# Anatomy of a Minibinder Interface on a DUF4099 Domain

The target is a DUF4099 domain-containing protein from Alistipes, and the binder is a 74-residue minibinder.

Target sequence: MERFDESAIDWVAAAKRGISRRMLKEYGFLELLLEGGTTPVIPLTLTLADVTIKLDATLRLTEDCDKNVRFEVLGYGWEE

Starting binder sequence: GKKFEYAIILSDEASEKAAKEFKKRIEKFLKKDPKKYKKFEKLAKYYEKKAGNNLSAVDKMLLYAAVLQIVLKQ

In silico complex, binder last:
Amino acid sequence: MERFDESAIDWVAAAKRGISRRMLKEYGFLELLLEGGTTPVIPLTLTLADVTIKLDATLRLTEDCDKNVRFEVLGYGWEE
Amino acid sequence: GKKFEYAIILSDEASEKAAKEFKKRIEKFLKKDPKKYKKFEKLAKYYEKKAGNNLSAVDKMLLYAAVLQIVLKQ
Repeated sequence: MERFDESAIDWVAAAKRGISRRMLKEYGFLELLLEGGTTPVIPLTLTLADVTIKLDATLRLTEDCDKNVRFEVLGYGWEE
Repeated sequence: GKKFEYAIILSDEASEKAAKEFKKRIEKFLKKDPKKYKKFEKLAKYYEKKAGNNLSAVDKMLLYAAVLQIVLKQ
């Protein structure tokens, strides 16, 4: 059972950051996300004001107080 | 070892305060390693300038996360 309504996803904000519906379907992660799951680590290519930079991260969905569904980019750094 | 974890909500409504606090969290994490701290500051400034210093708050946070990954891989 889906925890999130796909029609409520802010795809415009996501697409600006390299996260598209097509990409998630190609990876096979769209249903996982809609059920409230977290993706494995995936490579994101961020285009930030014409700067391109890579970020390896996991994704999940969250709902804000206005019922908009947004992507949450999760990651970590390790230092010895 | 030490681990730094983060979560960034992709919202164009993110505040500049949130971006500044996120950057501070990274700097605190790196403060015990002056070489990595300095590299983080240089690269973050470089990319912000290359972007014309015109990044939204959420894009700043994503940039800082990406720069942190670069710094920690070295």

Every structure here is a computed model, and every outcome is a predicted change in binding, not a measured one.

The site has three parts. The first is a target strand from R70 to E79. The binder's first strand lies along it, and the backbones of binder residues 2, 4, 6, 8 and 10 hydrogen-bond with E79, G77, G75, V73 and F71. The second is a greasy surface made by the target's L46, L48, V51, I53 and L55, covered by the binder's second and third helices. The third is charged: K16 and R17 form a basic patch facing the binder's D12 and D59, while E79 sits near the binder's K2, D33 and K36.

Each step below mutates the parent, the best design so far. A mutant replaces the parent only if it is predicted to bind better.

## 1. D12E

All told, the D12E variant is predicted to bind the target no differently, so the starting design remains the parent. D12 lies in the loop after the first strand and forms salt bridges with the target's K16 and R17. E12 keeps the one with R17 but not the one with K16. The negative charge survives the change, which may be what matters most beside this basic patch.

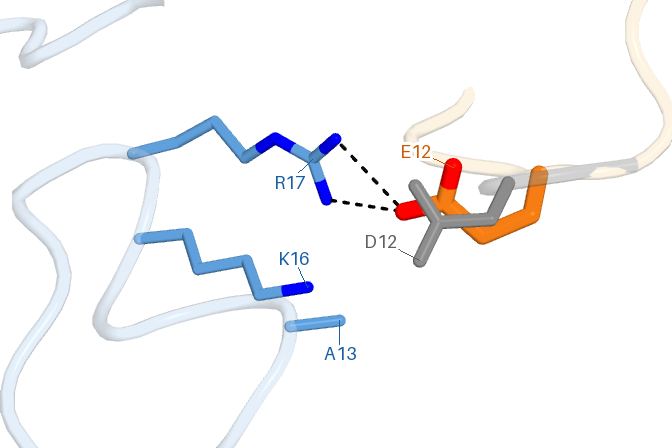
The mutation D12E near the target's A13, K16 and R17, with the old side chain in gray, the new one in orange and the target's residues in blue. Only one of the repeated predictions is pictured each time, with dashes for its possible hydrogen bonds; the text follows the consensus of the predictions, so the two can differ.

## 2. Y47W/D59N

The Y47W/D59N variant should, by prediction, bind the target less tightly than the parent, and it is set aside. Y47, on the second helix, rests against the target's V51 and I53, and W47 does the same. On the third helix, D59 has a salt bridge with the target's R17 and touches L48; N59 keeps L48 but offers R17 only a hydrogen bond. Losing a negative charge opposite an arginine is a likely cause, though the pair was not separated.

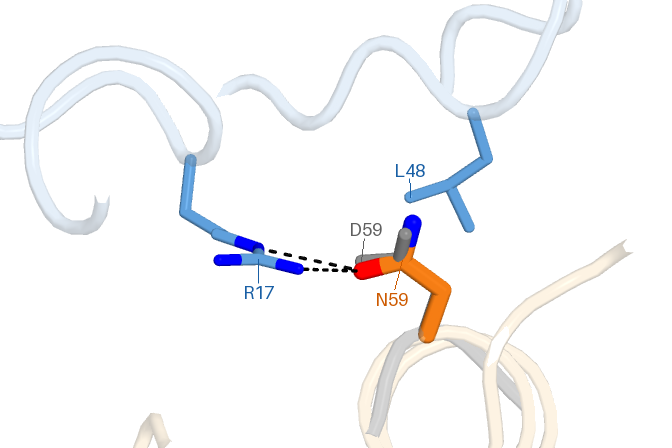
The mutation D59N, drawn with the target's R17 and L48.

## 3. K2R/D33N

K2R/D33N probably improves binding, according to the model, and the double mutant becomes the parent. Both positions face the target's E79. K2 meets it through a backbone hydrogen bond; R2 keeps that and adds a salt bridge. D33, in a loop, places a negative charge close to the same glutamate, whereas N33 hydrogen-bonds to it. Both changes plausibly suit an acidic neighbor, but the step cannot say how much each contributes.

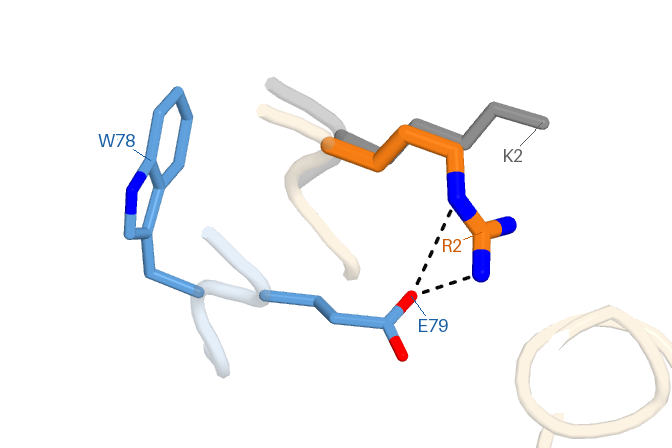
The mutation K2R at the target's W78 and E79.

## 4. L55V

If the binder takes on L55V, its engagement with the target will likely be preserved, and the parent stays. L55 is a loop residue lying against the target's L48. The smaller V55 makes only slight contact there, and the binder's L63 also loses its hold on I53. Since the predicted binding does not suffer, this edge of the greasy surface seems to tolerate a little trimming.

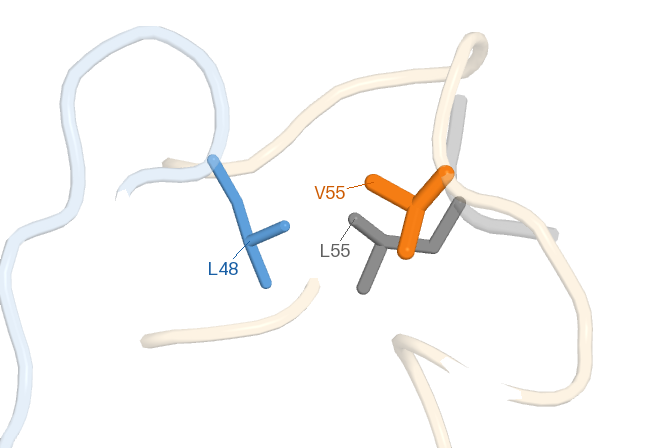
The mutation L55V beside the target's L48.

## 5. A7L/L10Y

A7L/L10Y against the target: predicted unfavorable, so the parent is kept. On the first strand, A7 touches the target's E72, and L7 reaches L74 as well. At the strand's end, L10 lies against F71 and V73; Y10 keeps both, along with the backbone hydrogen bond to F71, and adds R17 and I19. Elsewhere, I9 loses E72 and A65 loses L55. The mutant gains more contacts than it loses, so the contacts do not explain the result, and neither mutation can be singled out.

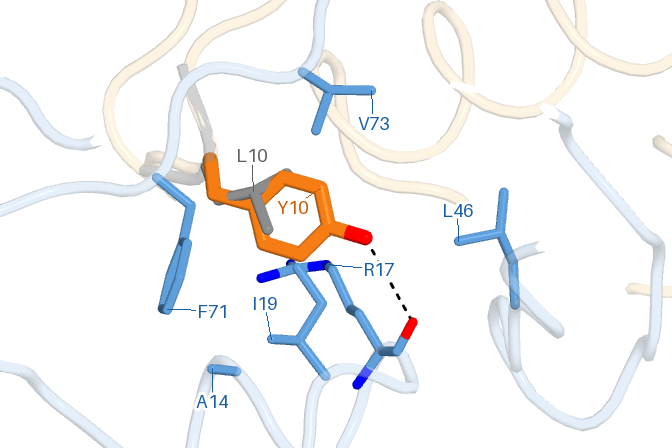
The mutation L10Y among the target's A14, R17, I19, L46, F71 and V73.

## 6. F29I/A65F

All told, the F29I/A65F variant is predicted to bind the target far more weakly, and it is dropped. F29, on the first helix, rests against the target's E79, a contact that nearly vanishes with I29. A65, on the third helix, touches L55; F65 covers L55, L74 and G75. Meanwhile the binder's Y6 loses its side-chain contacts with G75 and Y76, and N33 loses its hydrogen bond to E79. The large ring at 65 may be displacing Y6, but the loss at 29 could also contribute.

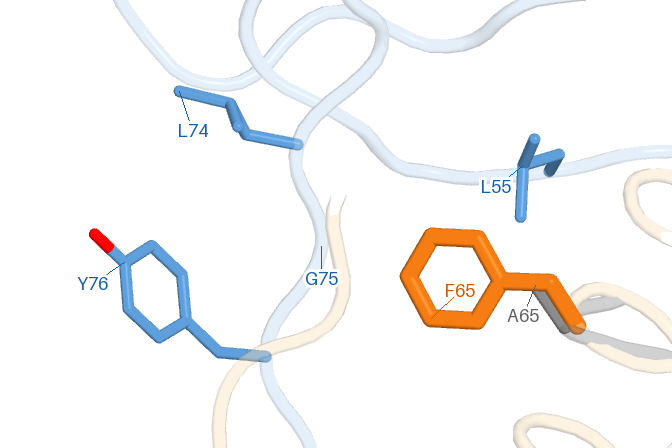
The mutation A65F near the target's L55, L74, G75 and Y76.

## 7. E5D/F29L

The E5D/F29L variant should, on the model's evidence, bind the target less tightly than the parent, which is retained. E5, on the first strand, only grazes the target's G75 and Y76, and D5 is no different. L29 still reaches E79, as F29 does. The visible losses lie elsewhere: R2 gives up its salt bridge with E79, and L72 no longer touches that residue. Weaker engagement of E79 may account for the drop, but which mutation causes it is unresolved.

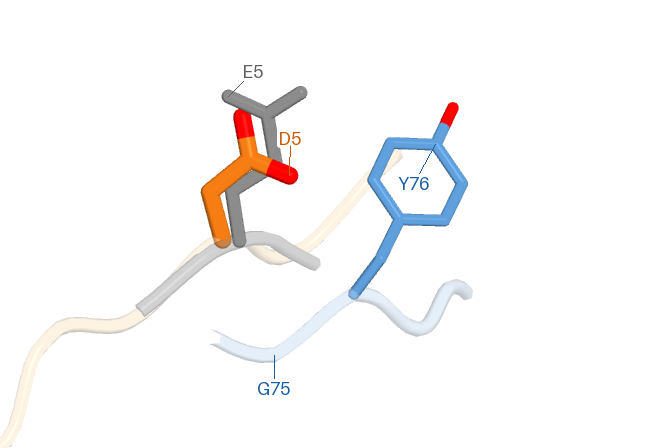
The mutation E5D by the target's G75 and Y76.

## 8. L63V

L63V probably makes no difference to binding, as modelled, and the parent carries on. L63, on the third helix, sits against the target's I53. V63 is smaller and has only light contact with L48 and I53. Valine is still greasy, which may be enough for this surface.

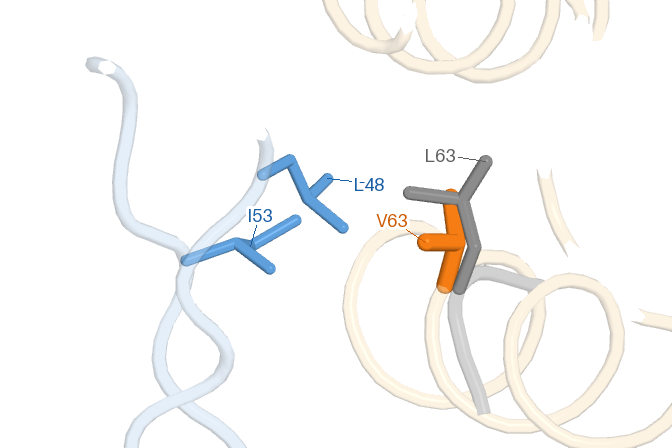
The mutation L63V facing the target's L48 and I53.

## 9. A7S

If the binder takes on A7S, its engagement with the target will likely be preserved, and the parent is unchanged. A7 touches the target's E72. S7 keeps that contact, adds a hydrogen bond to E72 and reaches L74. The extra contacts bring no predicted gain; perhaps one small polar group at this spot adds little overall.

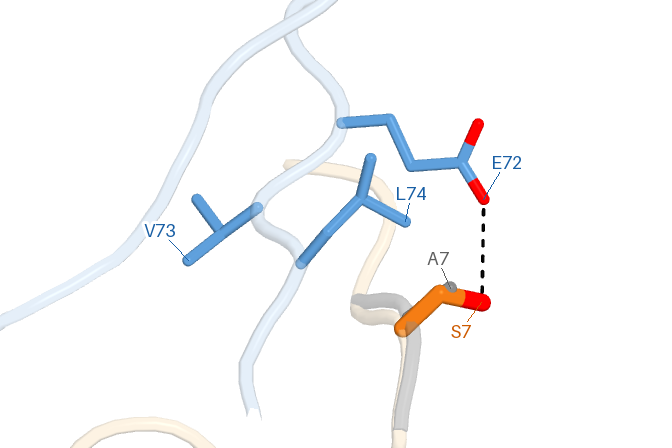
The mutation A7S with the target's E72, V73 and L74.

## 10. Y6F

Y6F against the target: predicted favorable, and F6 enters the parent. Y6, in the middle of the first strand, lies against the target's G75 and Y76. F6 keeps both, along with the backbone hydrogen bond to G75, and extends to L55 and L74. Nearby, A7 gains L74, L62 gains L48, and Q69 gains a hydrogen bond to the backbone of Y76, while L63 loses I53 and A65 loses L55. Because this mutation stands alone, the predicted gain belongs to it. A ring without a polar hydroxyl probably suits these greasy neighbors better.

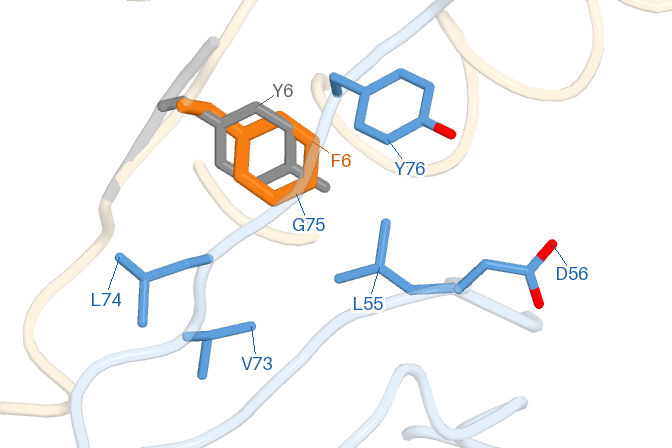
The mutation Y6F, drawn with the target's L55, D56, V73, L74, G75 and Y76.

## 11. A7S/K39E

All told, the A7S/K39E variant is predicted to bind the target no differently, so the parent holds. A7 now touches the target's E72 and L74. S7 keeps L74 and meets E72 through a hydrogen bond, while the neighboring I9 loses E72. On the second helix, neither K39 nor E39 has a steady target contact, which fits the absence of any visible effect from reversing its charge.

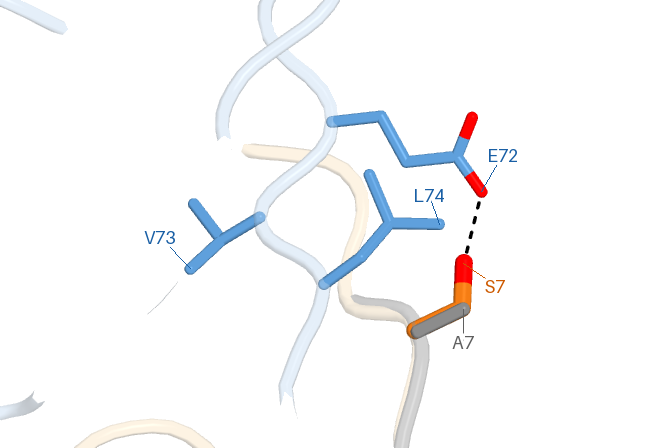
The mutation A7S, now beside F6, with the target's E72, V73 and L74.

## 12. A7L/L63F

The A7L/L63F variant should, by prediction, bind the target as well as the parent, which stays in place. L7 touches E72 and L74, just as A7 does. F63 spreads over the target's L46, L48 and I53, where L63 touches L48 alone. Against that, I9 loses E72, Q69 loses L55, and L62 exchanges L48 for R17. These gains and losses may offset one another.

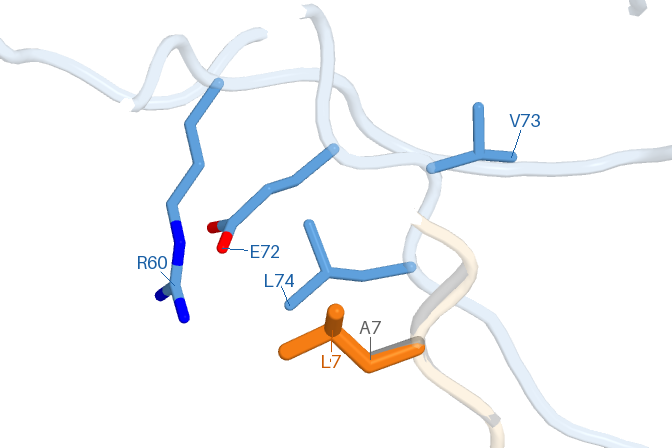
The mutation A7L near the target's R60, E72, V73 and L74.

## 13. K36L/A65V

K36L/A65V probably makes no difference to binding, the model suggests, and the parent remains. K36, on the second helix, has a salt bridge with the target's E79; L36 touches E79 but cannot pair with its charge. V65 settles against L55, which A65 only brushes, and F6 gains V73. The added greasy contact may compensate for the lost salt bridge, though the pair could hide opposing effects.

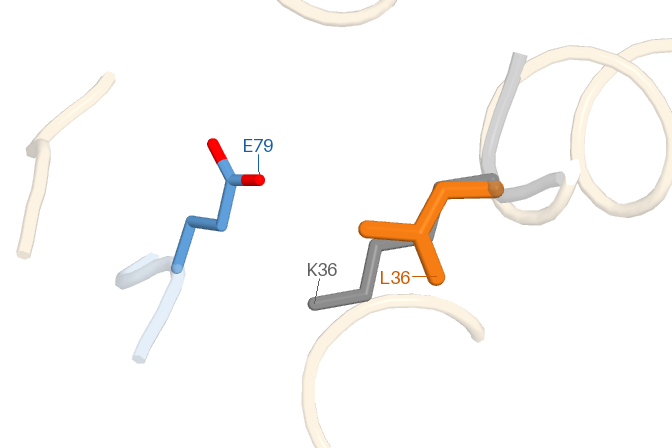
The mutation K36L at the target's E79.

## 14. S56W

If the binder takes on S56W, its engagement with the target will likely be preserved, and the parent is kept. S56, in a loop, lightly touches the target's R17. W56 adds only an equally slight contact with K16. A large side chain that finds so little to rest against would be expected to change little.

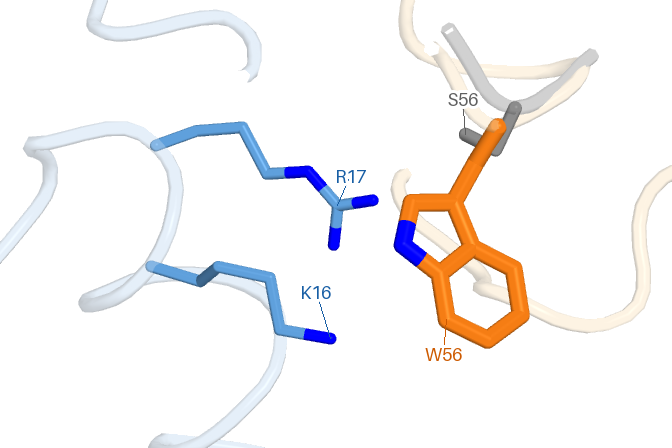
The mutation S56W close to the target's K16 and R17.

## 15. G1Q

G1Q against the target: no predicted effect, and the parent stands. G1, at the start of the chain, skims the target's W78, E79 and E80. Q1 makes a firmer contact with W78, yet this brings no predicted benefit. The end of the chain may simply matter little.

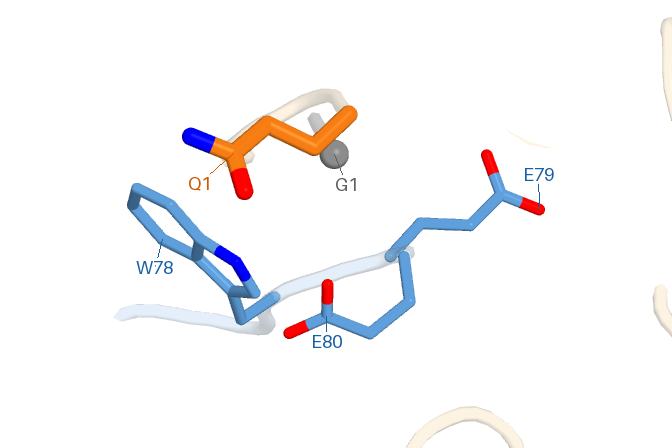
The mutation G1Q around the target's W78, E79 and E80.

## 16. S11N/N54K

All told, the S11N/N54K variant is predicted to bind the target no differently, so the parent is not replaced. S11, in the loop after the first strand, rests against the target's R70. N11 does too and adds a hydrogen bond, but nearby E13 loses its salt bridge with R70. One polar contact may be standing in for another. K54, like N54, only skims A49.

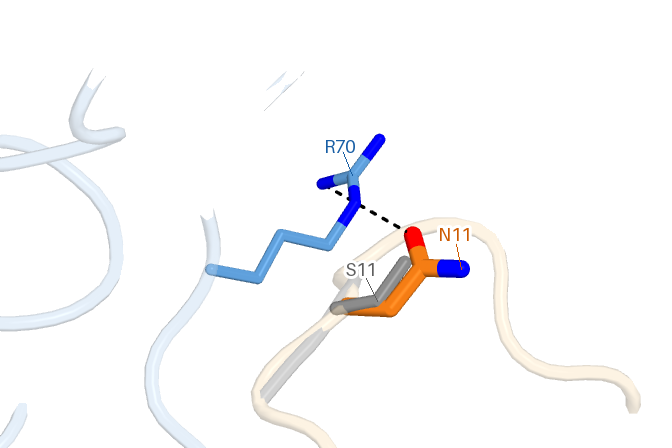
The mutation S11N next to the target's R70.

## 17. F6L/A66G

The F6L/A66G variant should, as computed, bind the target less tightly than the parent, which is retained. L6 keeps G75 and the backbone hydrogen bond but loses the target's L55, L74 and Y76. On the third helix, A66 sits against I53 and L55, while G66 has only faint contact with them. Both mutations remove greasy surface, a likely reason for the drop, but their shares cannot be separated.

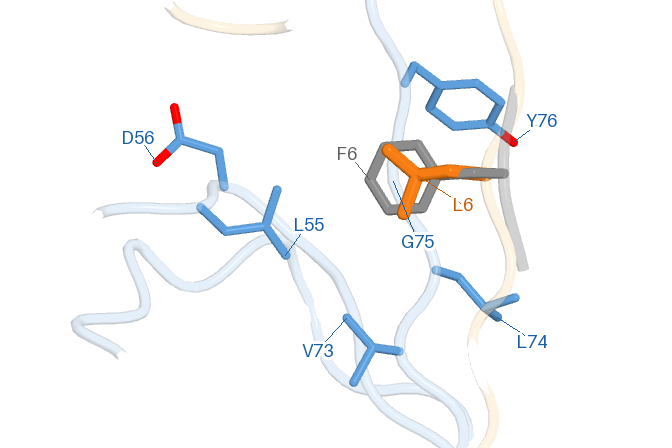
The mutation F6L among the target's L55, D56, V73, L74, G75 and Y76.

## The overall best design

The best design is the start carrying K2R, D33N and Y6F. It is predicted to bind better than the start, and its modelled interface is confident.

Final binder sequence: GRKFEFAIILSDEASEKAAKEFKKRIEKFLKKNPKKYKKFEKLAKYYEKKAGNNLSAVDKMLLYAAVLQIVLKQ

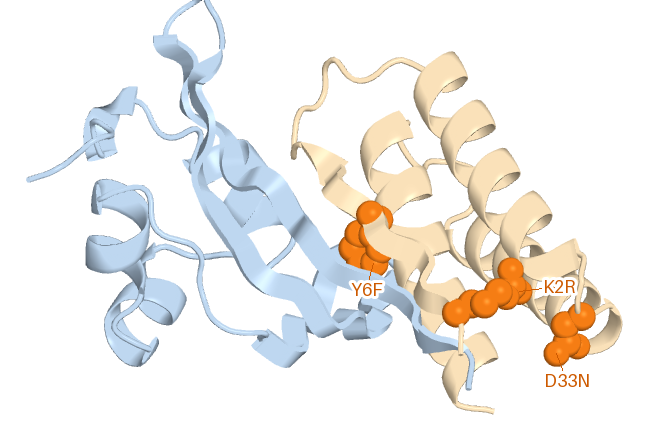
The whole final complex, with the target in pale blue, the binder in pale orange and the side chains that differ from the start as orange spheres.

## What this target wants from a binder

The predictions favor a first strand that pairs with the target's R70–E79 strand and carries phenylalanine at position 6. Tyrosine there is predicted to be weaker, and leucine appears only in a losing pair. Position 7 accepts alanine or serine, and leucine is tolerated in one pair.

Around the target's E79, the predictions favor arginine at 2 and asparagine, not aspartate, at 33, though these were tested only together. Lysine at 36 is a reasonable default, but leucine is tolerated alongside A65V. Both pairs that replace F29 lose, so keeping it is prudent, though its own role is unproven.

Near K16 and R17, a negative charge at 12 is favored, as either aspartate or glutamate. Aspartate at 59 is the safer choice, since its one replacement loses in company with Y47W.

Over the target's L48, I53 and L55, the third helix wants greasy side chains of suitable size. Position 63 tolerates valine, and phenylalanine in a pair. Position 65 accepts valine in a pair, but phenylalanine there belongs to the worst predicted result. Alanine at 66 is worth keeping over glycine, with the same caution about paired changes.

The broader lesson is that added contacts alone do not predict a gain: what the predictions reward here is a greasy ring on greasy neighbors and charges that complement the target's own.